The target is the single-stranded DNA-binding protein from Mycolicibacillus koreensis, and the sequence shown may be one domain of it.

Target sequence: MQAPASAPQYAAPAGVGGAHRGPAPQIGTMSSGGGSIPDAHFNKPLLFRINGVVRRTSNYEKDASGNKIEFDAPIVDYLVFDEAAGNIEEVRGVTIMQKNIRRDLVEKYVAGEQAVAAIATHHRNPESAYSNAAKVLRPLDDENTTYGAEWTISTLRDVAIDEYHWWDRG

The binder is a minibinder of 70 residues, and it is the first parent sequence.

Starting binder sequence: MEVIFDPGQTFTEEDKEVARQTIDNFADDNPSFVANPENFAIVSLEGGALVVRYFDAAGKLVKEDIYPKR

In silico complex, binder last:
Amino acid sequence: MQAPASAPQYAAPAGVGGAHRGPAPQIGTMSSGGGSIPDAHFNKPLLFRINGVVRRTSNYEKDASGNKIEFDAPIVDYLVFDEAAGNIEEVRGVTIMQKNIRRDLVEKYVAGEQAVAAIATHHRNPESAYSNAAKVLRPLDDENTTYGAEWTISTLRDVAIDEYHWWDRG
Amino acid sequence: MEVIFDPGQTFTEEDKEVARQTIDNFADDNPSFVANPENFAIVSLEGGALVVRYFDAAGKLVKEDIYPKR
């Protein structure tokens, strides 16, 4: 309780290998620089908590006037519910850069919805002459839908509240 | 990364959308590549296919996406 104000201690090695304290990385080294939602998390129930929106500029897309496209990107936490029961992965502090997915999440946030249940999947437009597919979110909007052994919207919410403390029980 | 539509060709709105989607997917997988302003991609129509070629700053082709029409 009454420790000396400047108790001597072994000095941690200076810089510990020259550690660089540049600008703080985006919160959540779980942010993949490229994907935001990696392929390993596709086709599984996801529960998003949308914490905010940040303005970003595209690294490759320009409008008709030649200006870089600006867009809103959501900052989220999300839980991944494996098809096999019992595995849940939490990803925190991700800025979602995937175009269709970020648009959907921003729209939900602007509408006042901070929690979104969905599955990330690939969608090919059946009317297209081409075979390419987009990365999209498919909403989970049926309380009775299950994915894997036991996941429903209600159980996703319960996990987020009871195990991850995303919200208080109201 | 700069995206260049072959100036000698005319692209339909569907062609542009497919190119955009293709490049979005590439950027998803290659964030450092697209963040480099000296890298570029060229979109072209070849033999009824939409083709996107990605080049580094030295002009080396690093990837090619080809989408034939059915």

All structures and outcomes here are computed rather than measured; nothing has been tested at the bench.

## D24H: histidine on helix 1

The first mutant replaces the aspartate at binder position 24, on helix 1, with histidine. It is expected to reduce affinity, so the parent sequence stays as it was.

In the parent sequence, D24 hydrogen-bonds to the target's Y60, lies against Y60 and K99, and forms a salt bridge with K99. The target's acidic E61 is also close by. H24 keeps the hydrogen bond to Y60, adds one to K99 and touches E61, but the salt bridge is gone. The likely reason for the loss is that histidine cannot supply the negative charge that pairs with the lysine. Away from the site, binder residue D28 also loses its packing against the target's K135.

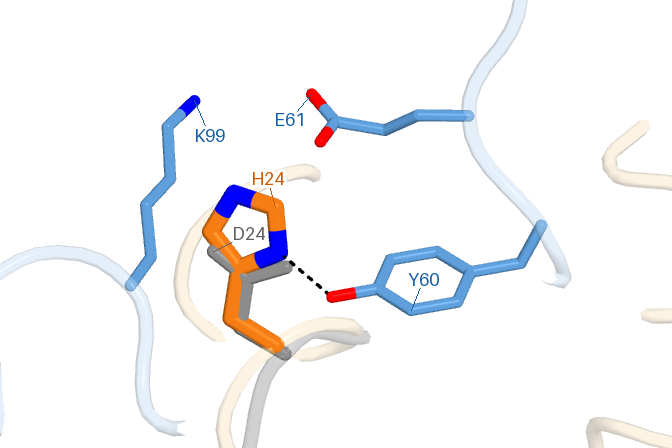
Close-up of D24H, with the old side chain in gray, the new one in orange and target residues Y60, E61 and K99 in blue. Only one of the repeated predictions is pictured each time, with dashes for its possible hydrogen bonds; a bond that most other predictions lack is treated as absent in the text.

## D24N: asparagine on helix 1

Here the same aspartate becomes asparagine, which is almost the same size but carries no charge. Predicted binding is again weaker, and D24 is retained.

N24 still hydrogen-bonds to the target's Y60 and still rests on Y60 and K99. What disappears at this position is the salt bridge with K99. Since shape and hydrogen bonding are largely preserved, the missing charge is the simplest explanation. Small shifts elsewhere, such as binder residue Y67 losing its packing on the target's Y130, may also contribute.

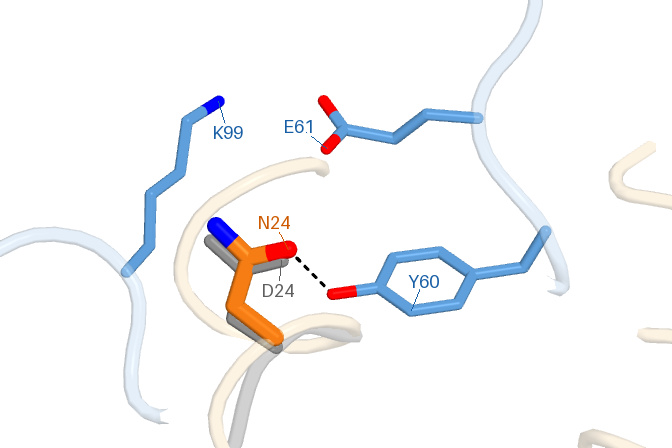
Close-up of D24N, with target residues Y60, E61 and K99.

## L45I: isoleucine on strand 2

This replacement swaps leucine for isoleucine at binder position 45, on strand 2. Predicted affinity is essentially unchanged, and the parent sequence is not replaced.

L45 sits at the edge of the interface, making only marginal contact with the target's Y130, and I45 does the same. The two side chains are equally greasy and contain the same number of atoms, so a near-neutral result is unsurprising. Binder residue V34 gains some packing on the target's Y60, with no clear predicted benefit.

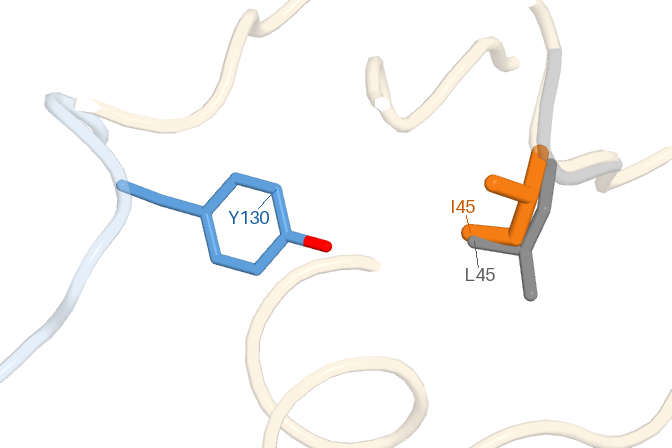
Close-up of L45I, with target residue Y130.

## V34Y: tyrosine on helix 2

At binder position 34, on helix 2, valine gives way to tyrosine. The result is a large predicted loss, and valine stays.

In the parent sequence, V34 only grazes the target's N59 and Y60. It might seem that a larger aromatic ring would reach them better, but the model does not settle on a reliable placement for this mutant, so its contacts cannot be read. One plausible inference is that tyrosine is too bulky for this spot.

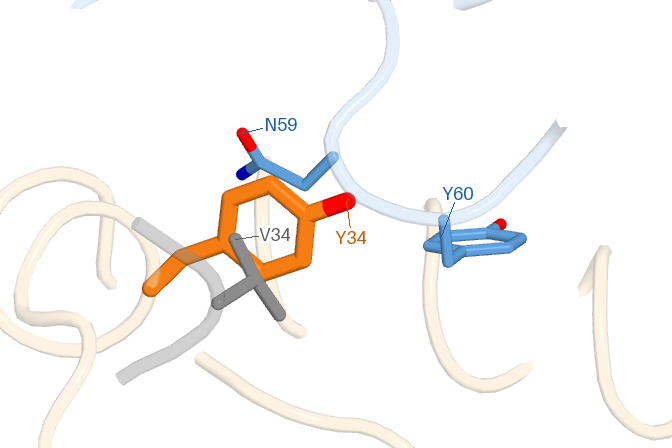
Close-up of V34Y, with target residues N59 and Y60.

## D29T: threonine on helix 1

The aspartate at binder position 29, near the end of helix 1, is changed to threonine. Predicted affinity falls sharply, and the change is not carried forward.

D29 forms a salt bridge with the target's K135. Threonine is polar but uncharged, so it cannot form that pair. The loss of charge probably matters, although the mutant's binding arrangement is too uncertain to show what replaces the old contact.

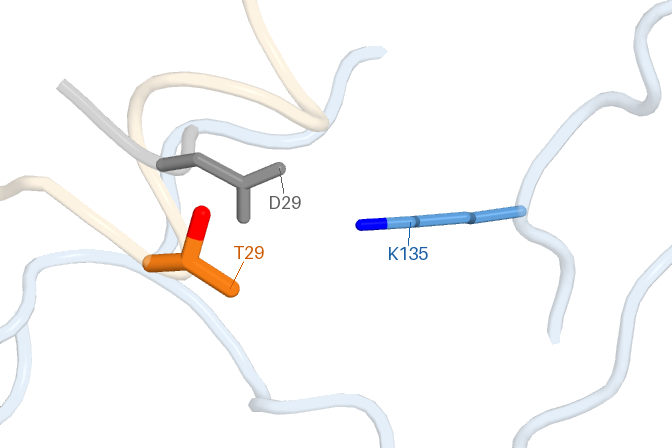
Close-up of D29T, with target residue K135.

## D28R: arginine on helix 1

Next door, at binder position 28, aspartate becomes arginine, turning a negative charge into a positive one. This is expected to hurt binding badly, and D28 remains.

D28 hydrogen-bonds to the target's Q98, packs on Q98 and K135, and forms a salt bridge with K135. An arginine here would bring a positive charge towards a lysine, and that repulsion is a reasonable explanation for the drop. The prediction gives no dependable pose for the mutant, so its actual contacts remain unknown.

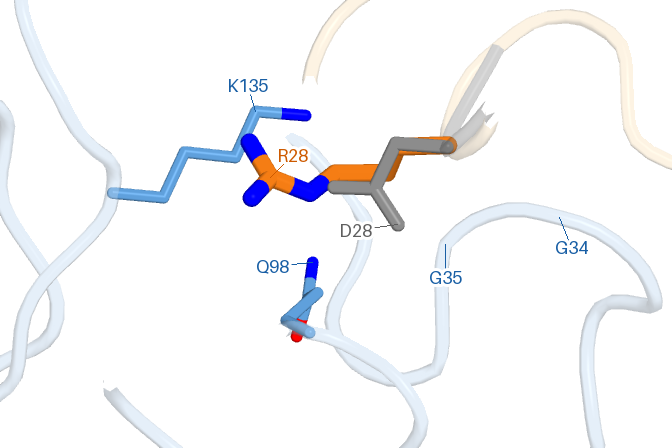
Close-up of D28R, laid onto the earlier design's pose, with target residues G34, G35, Q98 and K135.

## K69W: tryptophan near the C-terminus

Binder position 69 lies in the loop at the C-terminal end. Replacing its lysine with tryptophan gives a predicted loss, so the parent sequence is unchanged.

K69 rests against the target's A129 and Y130. W69 still packs on Y130 but no longer on A129. An extra aromatic ring beside a tyrosine can look attractive, yet here it comes with the loss of lysine's positive charge, which may be what this position misses.

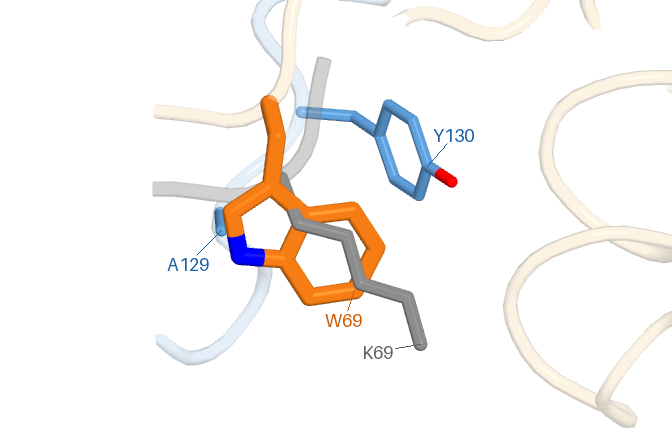
Close-up of K69W, with target residues A129 and Y130.

## R70G: glycine at the last residue

The binder's final residue, R70, is replaced by glycine, removing the whole side chain. The change is predicted to be close to neutral, and arginine is kept.

R70's side chain lies near the target's R124, a pairing of like charges, while its backbone forms a hydrogen bond with the backbone of A129. G70 removes the charge clash and keeps the backbone bond. The side chain therefore seems to contribute little on balance, at least in this parent sequence.

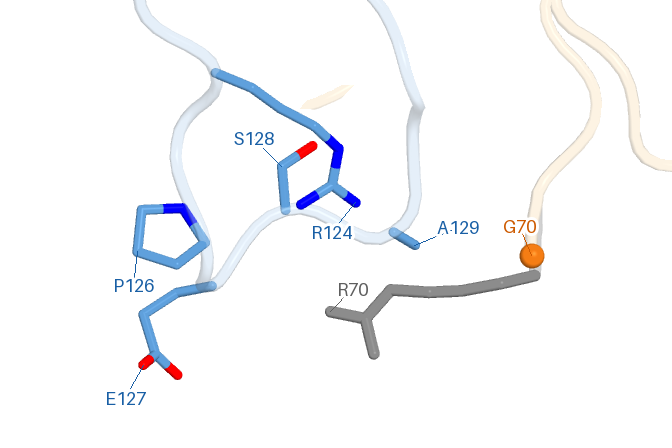
Close-up of R70G, with target residues R124, P126, E127, S128 and A129.

## Q21V: valine on helix 1

At binder position 21, in the middle of helix 1, glutamine is replaced by valine. This mutant is expected to enhance affinity, and it becomes the new parent sequence.

Q21 packs on the target's A133 and A134, and its side chain hydrogen-bonds to the backbone of A134. V21 gives up that bond and packs on A134 alone, so the direct contacts shrink. A fair inference is that a greasy side chain suits the small, nonpolar alanines better than a polar one does. There are changes nearby too: the backbone of binder residue V18 now hydrogen-bonds to the target's N132, and V34 packs on Y60, while Y67 loses its contact with Y130.

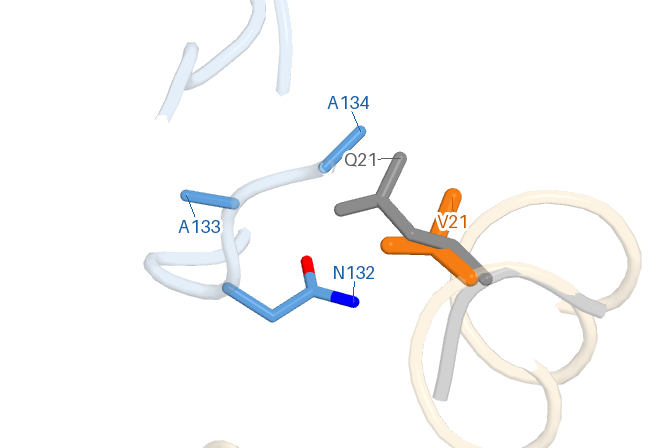
Close-up of Q21V, with target residues N132, A133 and A134.

## A27G: glycine on helix 1

Working from the parent sequence with V21, this mutant trims the alanine at binder position 27, on helix 1, to glycine. Predicted binding is weaker, and A27 is retained.

A27 packs on the target's Y60; G27 has no lasting contact with the target. The disturbance spreads along the helix, as D24 loses its salt bridge with K99 and D28 loses its packing on K135. Glycine makes helices more flexible, which may explain why removing one small methyl group has effects beyond its own position.

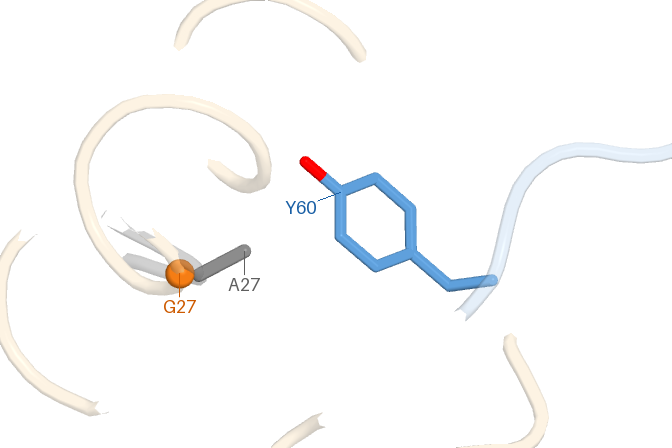
Close-up of A27G, with target residue Y60.

## E14D: aspartate on helix 1

Glutamate at binder position 14, early in helix 1, is shortened to aspartate with its charge intact. The predicted loss is large, and E14 stays.

The contacts do not explain this. E14's side chain hydrogen-bonds to the target's S128 and to the backbone of A129, and it packs on Y130. D14 keeps all of these and adds packing on S128. Elsewhere, D24 loses its packing on Y60, which seems a small change for so large a drop. The prediction clearly prefers the longer acid, but the reason is not visible.

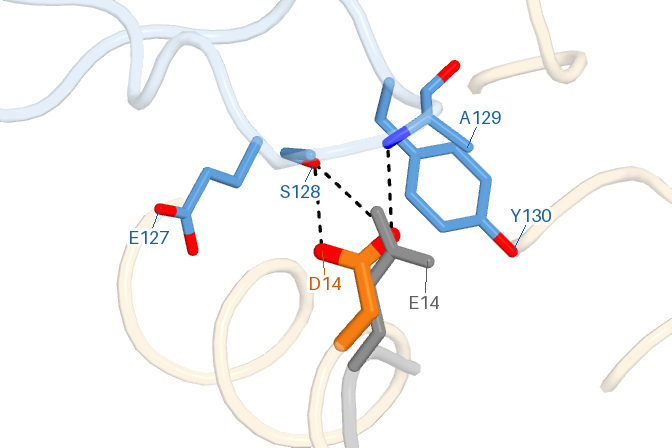
Close-up of E14D, with target residues E127, S128, A129 and Y130.

## K69R: arginine near the C-terminus

Back at binder position 69, lysine is exchanged for arginine, which is also positively charged. Predicted affinity barely moves, and lysine remains.

R69 keeps the packing on the target's A129 and Y130 and gains a hydrogen bond to Y130. That extra bond brings no clear predicted benefit. The result fits the idea that the positive charge is the feature to preserve here, whichever residue provides it.

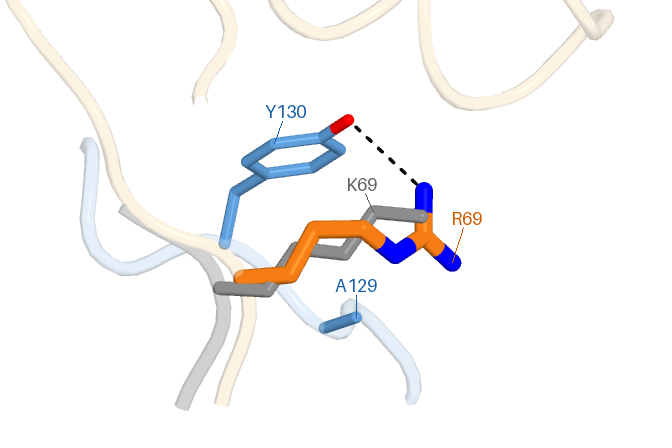
Close-up of K69R, with target residues A129 and Y130.

## V34A: alanine on helix 2

Binder position 34 now goes the other way in size, from valine to alanine. A large loss is predicted, and V34 is kept.

With V21 in place, V34 packs on the target's N59 and Y60. A34 has little more than a light touch on N59. The smaller side chain probably leaves too little greasy surface to cover this patch. Contacts on helix 1 weaken as well: D28 loses its hydrogen bond to Q98 and its packing on K135, and D24 loses its packing on Y60.

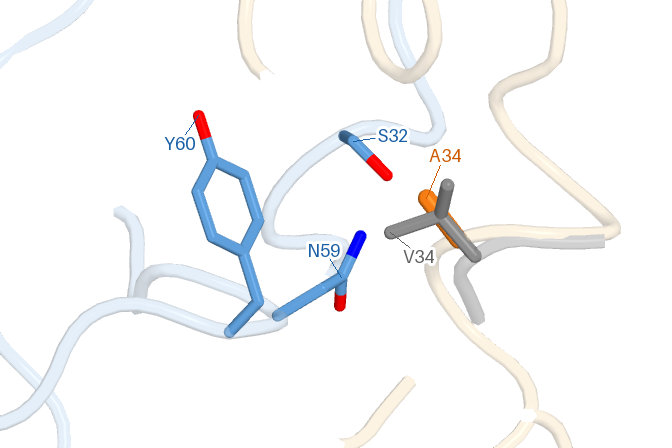
Close-up of V34A, with target residues S32, N59 and Y60.

## Y67D: aspartate on strand 4

At binder position 67, on strand 4, a large aromatic tyrosine is replaced by a small, charged aspartate. The change is expected to help, and D67 joins V21 in the new parent sequence.

Y67 packs only on the target's N132 in the preceding parent. D67 packs on Y130 and S131, and its side chain hydrogen-bonds to S131 and to the backbone of both S131 and N132. A compact group rich in hydrogen-bonding capacity appears to suit this polar stretch better than a ring. V21 also gains packing on N132 and A133, although V18's backbone hydrogen bond to N132 is lost.

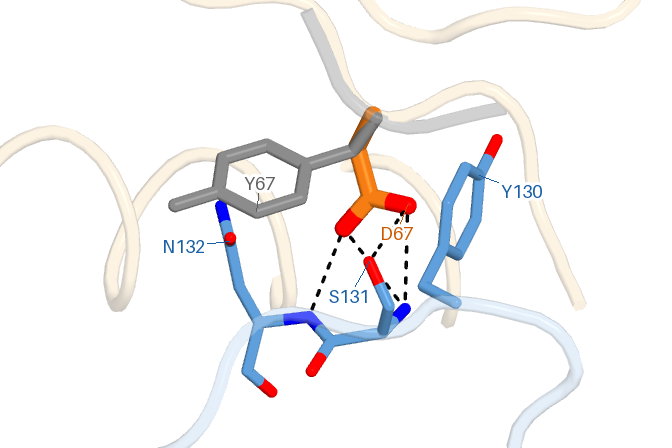
Close-up of Y67D, with target residues Y130, S131 and N132.

## D15S: serine on helix 1

The aspartate at binder position 15, on helix 1, becomes serine. Predicted affinity drops by a wide margin, so D15 stays.

D15 hydrogen-bonds to the target's Y130. Serine can also form hydrogen bonds, but it is smaller and uncharged, and it may not replace the aspartate's interaction. This is tentative, because the model offers no trustworthy pose for the mutant.

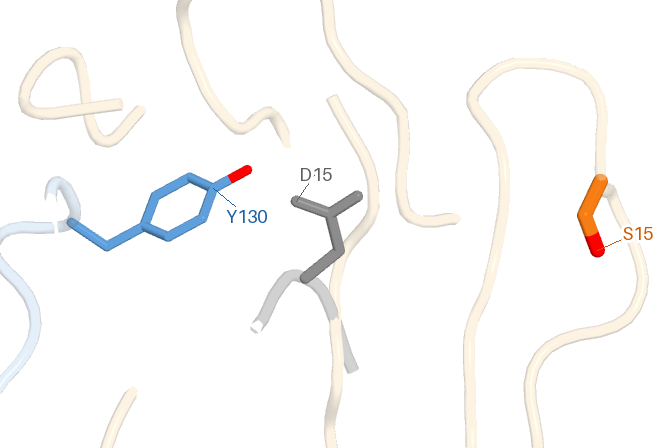
Close-up of D15S, laid onto the earlier design's pose, with target residue Y130.

## V34A, in the updated parent

The valine-to-alanine replacement at binder position 34 is tried again, now alongside V21 and D67. It is still expected to reduce affinity, though less severely than before, and valine is kept.

V34 packs on the target's N59 in this parent, and A34 only brushes it. The loss of greasy bulk remains the likeliest cause. Binder residue V3 gains packing on Y60, while R70 loses its contact with S131.

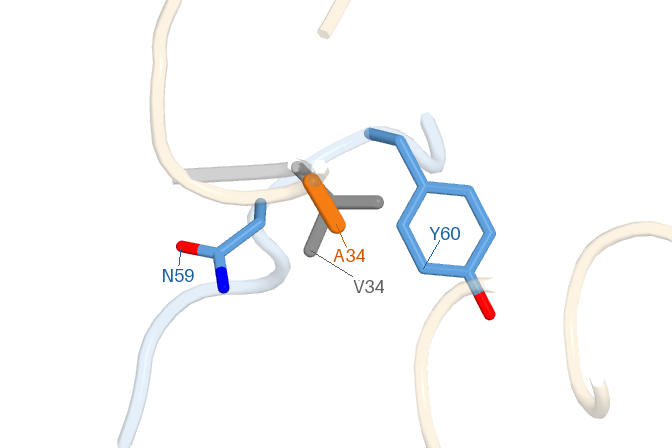
Close-up of V34A in the updated parent, with target residues N59 and Y60.

## K69Y: tyrosine near the C-terminus

Lysine 69 is replaced by tyrosine, another aromatic residue. This gives a predicted loss, and the parent sequence stands.

Y69 packs on the same two target residues as K69, A129 and Y130, so local packing does not account for the result. The missing positive charge is again a possible reason. Further away, D24 loses its salt bridge with K99, and V21 loses its packing on A133.

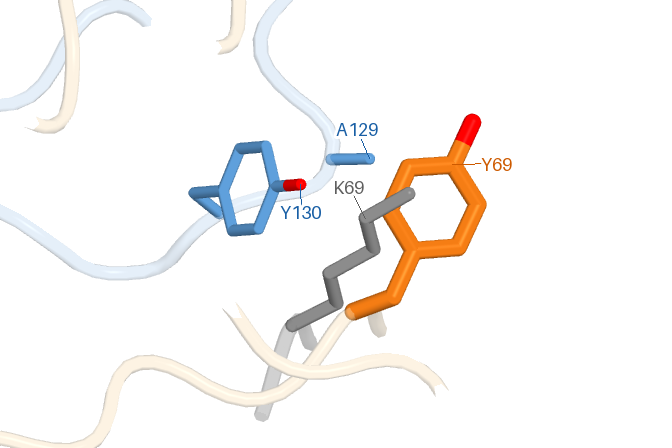
Close-up of K69Y, with target residues A129 and Y130.

## K69M: methionine near the C-terminus

Methionine at binder position 69 is long and flexible like lysine, but uncharged. Predicted binding is weaker, and K69 remains.

M69 also keeps the packing on the target's A129 and Y130. With length and contacts roughly matched, charge is the clearest difference. Binder residue N25 gains a hydrogen bond to N132, while R70 loses its packing on S131.

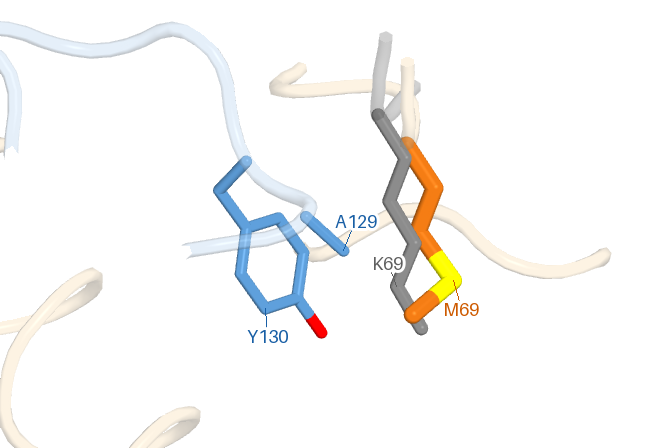
Close-up of K69M, with target residues A129 and Y130.

## The final design

The best design carries two replacements, Q21V/Y67D, and is predicted to bind far more strongly than the starting sequence.

Final binder sequence: MEVIFDPGQTFTEEDKEVARVTIDNFADDNPSFVANPENFAIVSLEGGALVVRYFDAAGKLVKEDIDPKR

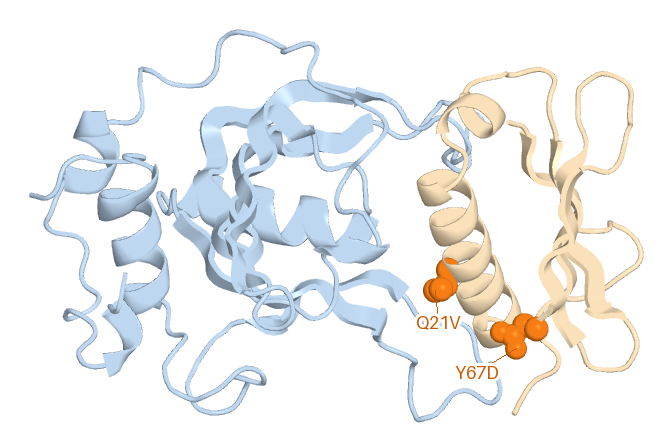
The whole final complex, with the target in pale blue, the binder in pale orange and the side chains that differ from the start as orange spheres.

## What this target wants from a binder

The predictions favor an acidic face on helix 1. D24 pairs with the target's K99, while D28 and D29 pair with K135. Neutral replacements at 24 and 29, and a reversed charge at 28, are all expected to hurt. D15 and E14 also look important near Y130. At 14 even a shorter acid is predicted to be costly, for reasons the contacts do not reveal.

Between these charges, the predictions favor modest greasy side chains. Valine at 21 suits the target's alanines, A133 and A134. Valine at 34 appears well sized for the area around N59 and Y60: alanine is predicted to be worse in both parents tested, and tyrosine much worse. A27 should keep its methyl group against Y60.

At 67, a compact acid that can hydrogen-bond around S131 and N132 is preferred to tyrosine, though this was tested only with V21 already present. At 69, a positive charge seems useful: arginine matches lysine, while tryptophan, tyrosine and methionine all fall short. No charged partner on the target appears in the contacts, so that reading is an inference.

Positions 45 and 70 look more forgiving, with one replacement tried at each. The main things to avoid are removing the acids that face the target's lysines, adding aromatic bulk at 34 or 69, and assuming that more contacts mean stronger binding. Q21V loses a hydrogen bond yet is predicted to help, while E14D keeps its contacts and is predicted to do great harm.